Client: The target is Protein NATD1: MARFYTIRSNIINSAIIDCASKRIFKVRLDGSENYATVGYEQIDDNTYNLVHTNIPEELQGRGLGTILAQRIFEHLVNNNKKFKLTCEFLQNVYAKKFSDKYSAYVI
The starting nanobody, numbered sequentially along its chain, is: QVQLVESGGGLVQSGDSLRLSCTASGRTSDIYIMGWYRQAPGKRRELVADIFDDGRTYYADSVKGRFTISRDNTKDTVYLQMNSLKPEDTAVYYCNALDLLDARDYWGKGTQVTVSS

A model of the two together, with the target as the first chain:
Amino acid sequence: MARFYTIRSNIINSAIIDCASKRIFKVRLDGSENYATVGYEQIDDNTYNLVHTNIPEELQGRGLGTILAQRIFEHLVNNNKKFKLTCEFLQNVYAKKFSDKYSAYVI
Amino acid sequence: QVQLVESGGGLVQSGDSLRLSCTASGRTSDIYIMGWYRQAPGKRRELVADIFDDGRTYYADSVKGRFTISRDNTKDTVYLQMNSLKPEDTAVYYCNALDLLDARDYWGKGTQVTVSS
Repeated sequence: MARFYTIRSNIINSAIIDCASKRIFKVRLDGSENYATVGYEQIDDNTYNLVHTNIPEELQGRGLGTILAQRIFEHLVNNNKKFKLTCEFLQNVYAKKFSDKYSAYVI
Repeated sequence: QVQLVESGGGLVQSGDSLRLSCTASGRTSDIYIMGWYRQAPGKRRELVADIFDDGRTYYADSVKGRFTISRDNTKDTVYLQMNSLKPEDTAVYYCNALDLLDARDYWGKGTQVTVSS
């Protein structure tokens, strides 16, 4: 496993991969098969429902999910998309830290 | 933008204590995590300790029980109390702050800690 600093840096800096066939956004953590993911449903061309978030268990509790949430929200905003937050984790993070910034984009 | 200034490094003997300080200035209201990293010559930079905006802390295994991260009442200054120092703790110690709204790390210039046997 890569050191935690490398993993956090990758979440902050790596490209978000939209794997539309699996309906997930993913960000590389380390190595070729280690990703953090956000699952989605596309409601229409301009609207997503974010339905679950996955961080590997050994990396949880260290703020990575909150950082991933910001990256995904900013990605959707930069592409002028609106989003619904069915994922309880994302709903809680949005309410606590991001409602002022992204309220125009959340349905 | 956030600026970080460390202080408190120095040369000490094995078994001694040191306290590092780091003060953040600029746009500090959205800092999510502040913490300390260290880098010894020829090694990767490694986490030492984090403190979150809600007060939760995290420590690397190598420093648990010896080091304590804390924060002042203004939340702009964090401290690293380093007890029972060992030669293996010799490194440049860097303050880090993660701003959540732009998802950006900020780094201090670092302070040298040298522990002689």

Consultant: Every structure here, and every gain, loss or lack of change, is computed rather than measured.

Client: What does Y58E do in the binder's CDR2?

Consultant: Predicted affinity is far lower. In the starting design, Tyr58 lies against the target's Arg62 and forms a hydrogen bond with it, whereas the glutamate variant has no reliable placement on the target. A negative charge might seem a natural partner for arginine, but the result suggests that the broad face of the ring matters more. The starting design remains the parent sequence, the one that receives further edits.

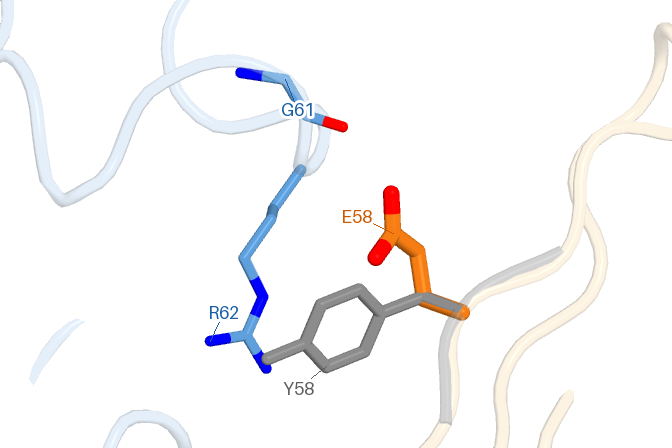
Y58E is laid onto the parent's pose near target Gly61 and Arg62, with the old side chain gray, the new one orange and target residues blue. Each close-up shows one of several predicted models, with close polar atoms joined by dashes; the text counts only contacts that most of the models share.

Client: How about L100I, in CDR3?

Consultant: It is predicted to be helpful. Leu100 rests against the target's Thr66, Lys97 and Phe98. Isoleucine keeps Thr66 and Phe98 but trades Lys97 for Ile67, and nearby the binder's Asp102 gains a salt bridge to target Lys101. Branching closer to the backbone may fit this largely hydrophobic, helical surface better. This variant becomes the parent sequence.

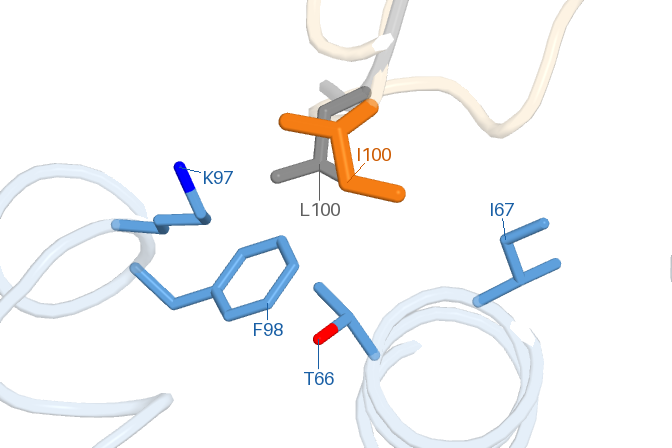
L100I is shown with target Thr66, Ile67, Lys97 and Phe98.

Client: What happens with Y32Q, in CDR1?

Consultant: The edit is predicted to destabilize the complex severely, and it is dropped. Tyr32 covers the target's Gly63, Thr66 and Lys97 and hydrogen-bonds to Thr66. With glutamine, no convincing binding arrangement emerges. Glutamine can form hydrogen bonds too, so the missing ingredient is probably the ring's shape and reach.

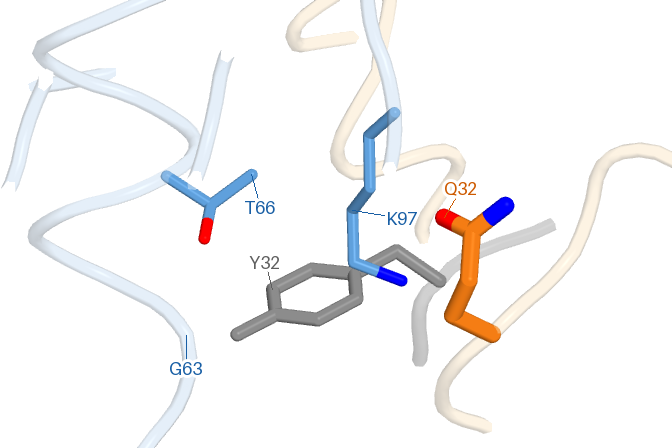
Y32Q appears beside target Gly63, Thr66 and Lys97.

Client: And the combination Y58E+I100N+A103Y?

Consultant: Predicted affinity is much lower, so the parent sequence stays. In the parent, Tyr58 contacts target Arg62, Ile100 sits against target Thr66, Ile67 and Phe98, and Ala103 in CDR3 meets target Gln70. The variant cannot be positioned with confidence. Y58E is already unfavorable alone, and a polar asparagine plausibly suits the hydrophobic patch poorly, but the effects cannot be separated. In particular, this tells us little about tyrosine at 103.

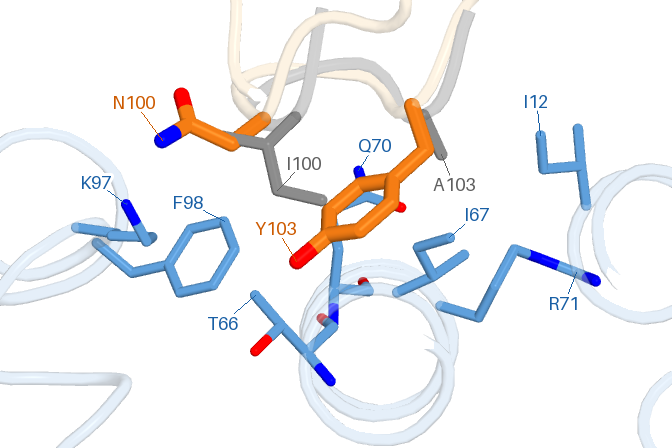
A103Y and I100N are overlaid on the parent's pose among target Ile12, Thr66, Ile67, Gln70, Arg71, Lys97 and Phe98.

Client: What is the effect of D50P, in CDR2?

Consultant: It is predicted to be very harmful and is not kept. Asp50 only grazes the target's Arg8 in this parent, yet the proline variant lacks a dependable pose. So faint a contact does not explain so large a loss. Proline removes a negative charge and a backbone hydrogen-bond donor while restricting the chain, so it may disturb the local fold or the attraction to Arg8.

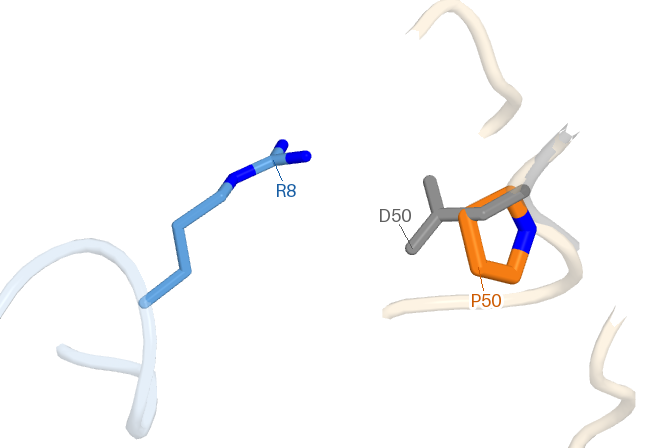
D50P is superimposed on the parent's pose next to target Arg8.

Client: What about Y58R?

Consultant: Predicted affinity falls sharply, and Tyr58 stays. Its packing against target Arg62 gives way to a complex whose geometry is uncertain. Two arginines could repel each other, but since glutamate also fares badly here, the simpler inference is that neither charge replaces the aromatic ring.

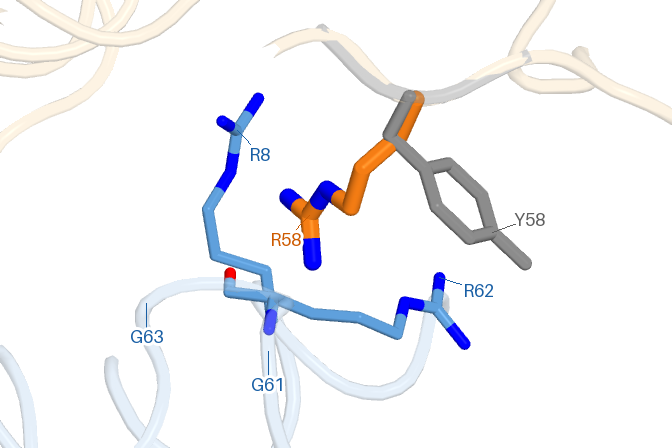
Y58R is placed on the parent's pose with target Arg8, Gly61, Arg62 and Gly63.

Client: How does A103L fare?

Consultant: It is predicted to stabilize the complex greatly. Ala103 reaches only the target's Gln70, while leucine also reaches Ile12, Ile67 and Arg71. It probably fills a hydrophobic space that a methyl group leaves open. That seems to outweigh the polar contacts lost elsewhere: hydrogen bonds from binder Tyr37 to target Arg8 and from binder Arg56 to the backbone of target Gly61, and the salt bridge from binder Asp102 to target Lys101. The parent sequence now carries L100I+A103L.

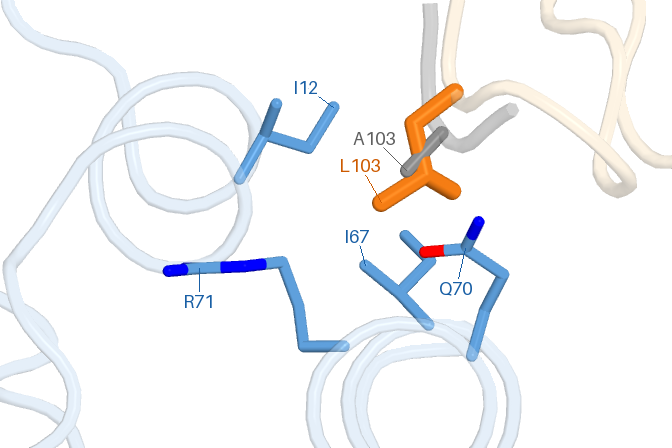
A103L is shown among target Ile12, Ile67, Gln70 and Arg71.

Client: What does F52W do in CDR2?

Consultant: Predicted affinity is far lower, so phenylalanine is retained. Phe52 lies against Arg62 and Gly63 in a target loop, and the tryptophan variant finds no trustworthy fit. Both residues are aromatic, which points to size or shape. Packing on a glycine brings a ring close to the backbone, perhaps leaving no room for a larger one.

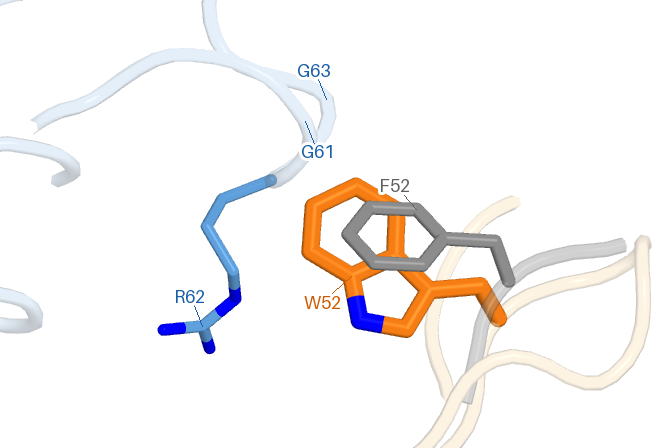
F52W appears with target Gly61, Arg62 and Gly63.

Client: And D102W, in CDR3?

Consultant: That edit is predicted to be harmless, with no clear benefit. Asp102 now only brushes the target's Gln70 and Lys101. Tryptophan does settle against Lys101, but the added contact apparently counts for little, perhaps because it lies at the rim of the interface. The parent sequence keeps Asp102.

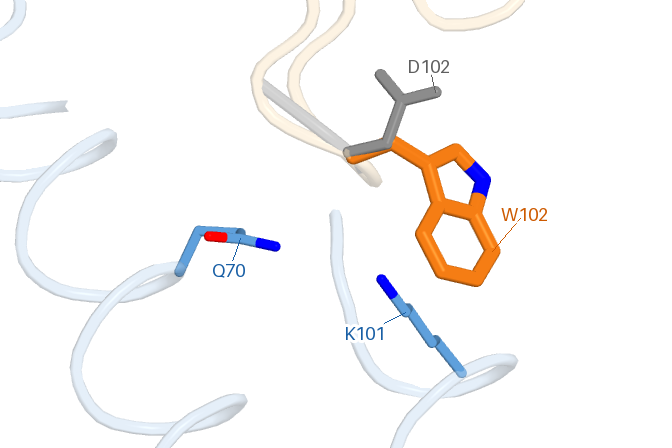
D102W is drawn beside target Gln70 and Lys101.

Client: What comes of N96V, also in CDR3?

Consultant: Predicted affinity is essentially unchanged, and the edit is not carried forward. Asn96 hydrogen-bonds to target Arg8, which valine hardly reaches, and the binder's Leu103 also loses its contact with target Ile12. The hydrogen bond appears dispensable, possibly because Arg8 has acidic partners on the binder as well.

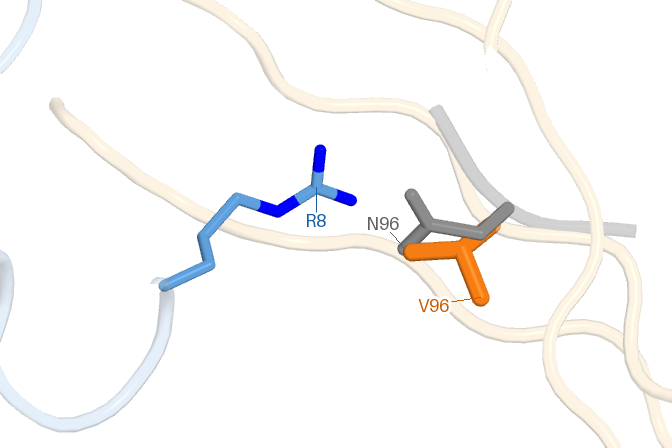
N96V is shown near target Arg8.

Client: How does Y32L compare with the parent sequence?

Consultant: It is predicted to be strongly harmful and is set aside. Leucine still touches target Thr66, but loses tyrosine's hydrogen bond to it and the packing on Gly63 and Lys97. A salt bridge that binder Asp50 makes with target Arg8 in this parent also disappears. Together with Y32Q, this suggests that neither polarity nor hydrophobicity alone is enough, and that the site favors a broad ring with a polar tip.

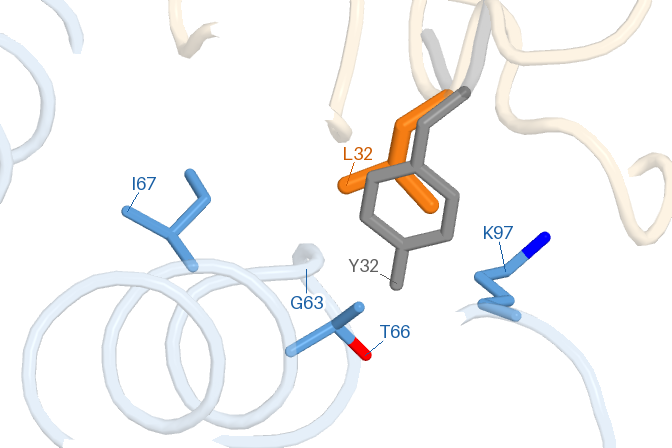
Y32L is pictured with target Gly63, Thr66, Ile67 and Lys97.

Client: What about D102L?

Consultant: The predicted effect is neutral, so the parent sequence stands. Aspartate skims target Gln70 and Lys101, and leucine skims only Gln70. Elsewhere, binder Tyr37 picks up a contact with target Thr6, to no evident advantage. With aspartate, tryptophan and leucine faring alike, position 102 looks tolerant.

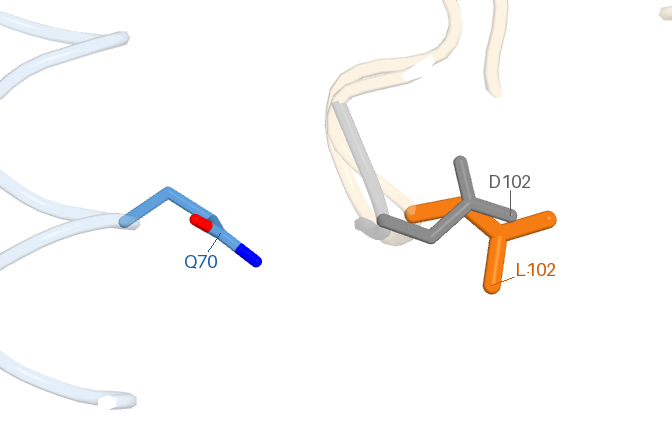
D102L appears next to target Gln70.

Client: And D50L?

Consultant: It is predicted to destabilize the complex heavily, and Asp50 stays. The parent's aspartate pairs with the positive charge of target Arg8, while the leucine variant has no well-defined position on the target. Leucine lacks proline's backbone restrictions, so the poor showing of both suggests that the carboxylate itself matters.

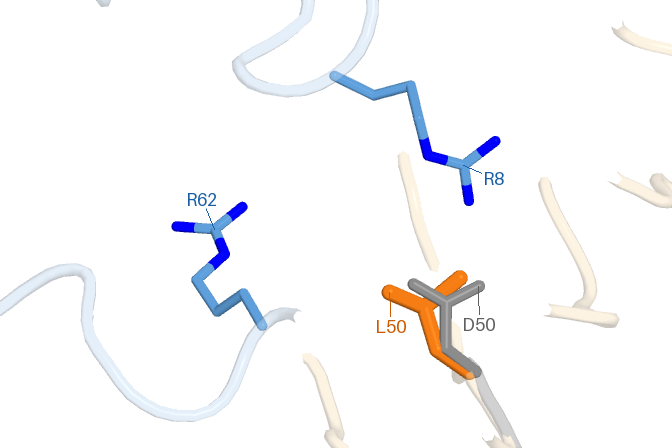
D50L is laid over the parent's pose near target Arg8 and Arg62.

Client: What does L103D give?

Consultant: Much lower predicted affinity, so leucine remains. Leu103 nestles among the target's Ile12, Ile67, Gln70 and Arg71, and with aspartate the binding mode becomes uncertain. Although Arg71 offers an opposite charge, a short, charged side chain is probably costly to bury beside isoleucines. That agrees with the predicted gain from alanine to leucine.

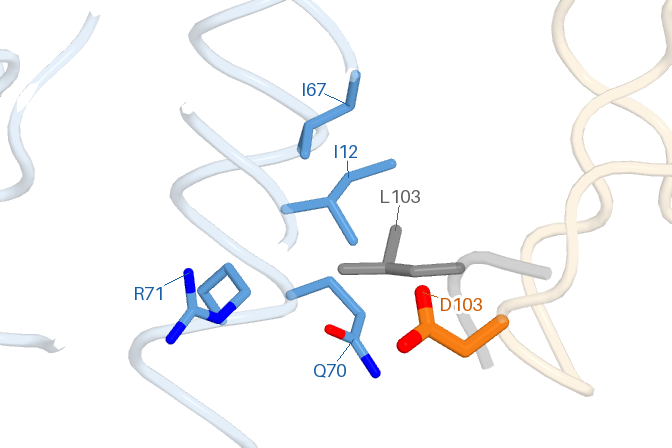
L103D is overlaid on the parent's pose with target Ile12, Ile67, Gln70 and Arg71.

Client: How about D53N, in CDR2?

Consultant: This edit is predicted to be very harmful and is discarded. Asp53 forms a salt bridge with target Lys97, whereas asparagine makes only a glancing contact. A new hydrogen bond from binder Tyr37 to target Arg8 does not make up for it. Because aspartate and asparagine are nearly the same size and shape, the negative charge is very likely what counts.

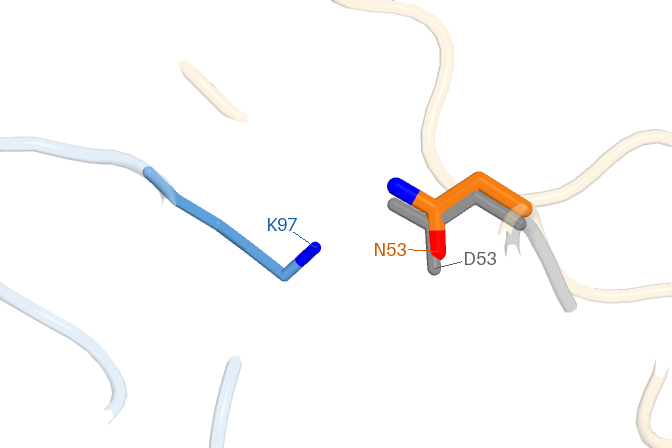
D53N is shown beside target Lys97.

Client: What happens with R56N+L101Q+D105E?

Consultant: Predicted affinity is higher, and this variant becomes the parent sequence. In CDR2, Arg56 has only a marginal contact with target Gly61, and asparagine has no lasting contact. In CDR3, Gln101 preserves leucine's backbone hydrogen bonds to target Gln70 and Lys101 and its packing on Phe98, while adding a hydrogen bond to the backbone of target Lys97. Glu105 keeps aspartate's salt bridge to target Arg8 and, being longer, also leans on Ile12. Meanwhile, binder Leu98 loses its packing against Arg8. Either new contact could help, but the edits come together, so none can take the credit.

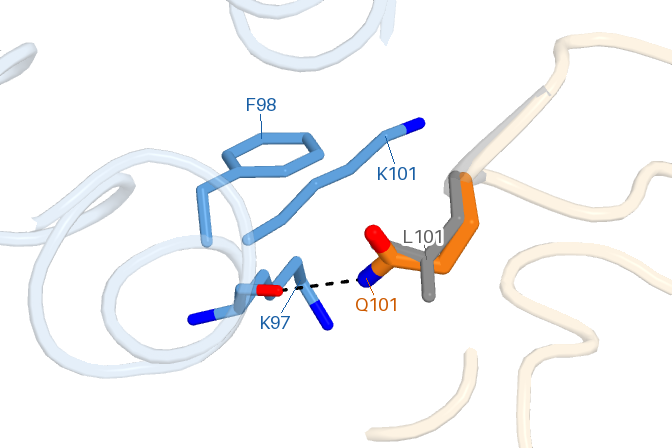
L101Q is drawn with target Lys97, Phe98 and Lys101.

Client: Which design is best overall?

Consultant: The one carrying R56N+L100I+L101Q+A103L+D105E. Its predicted affinity is far higher than the starting design's, and its interface is modelled with confidence.

Its sequence is: QVQLVESGGGLVQSGDSLRLSCTASGRTSDIYIMGWYRQAPGKRRELVADIFDDGNTYYADSVKGRFTISRDNTKDTVYLQMNSLKPEDTAVYYCNALDIQDLREYWGKGTQVTVSS

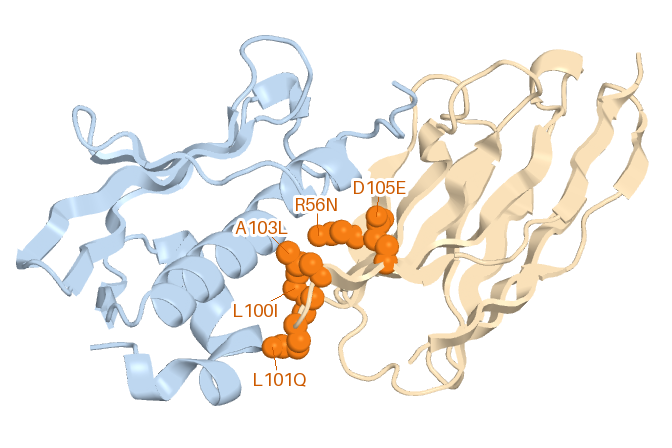
The whole final complex is shown with the target pale blue, the binder pale orange and the side chains that differ from the start as orange spheres.

Client: So what does this target want from a binder?

Consultant: The predictions favor branched hydrophobic side chains in CDR3 against the target's helices. Ile100 and Leu103 join Leu98 around target Ile67, with Ile100 extending to target Phe98 and Leu103 to target Ile12. They also favor particular aromatic rings beside that patch: Tyr32 over target Gly63, Thr66 and Lys97, and Phe52 and Tyr58 against target Arg62.

Acidic residues suit two of the target's positive charges, with binder Asp53 facing Lys97, and binder Asp50 and Glu105 facing Arg8. Position 101 contributes backbone hydrogen bonds, though glutamine there is supported only as part of a combined edit, as are Asn56 and Glu105. There is some freedom at 102, and 96 accepts valine.

The predictions argue against removing the rings at 32 or 58, enlarging the ring at 52, neutralizing 50 or 53, and putting aspartate at 103. A nearby target arginine is not reason enough to add an acid: at 58 and 103, they favor a side chain that packs.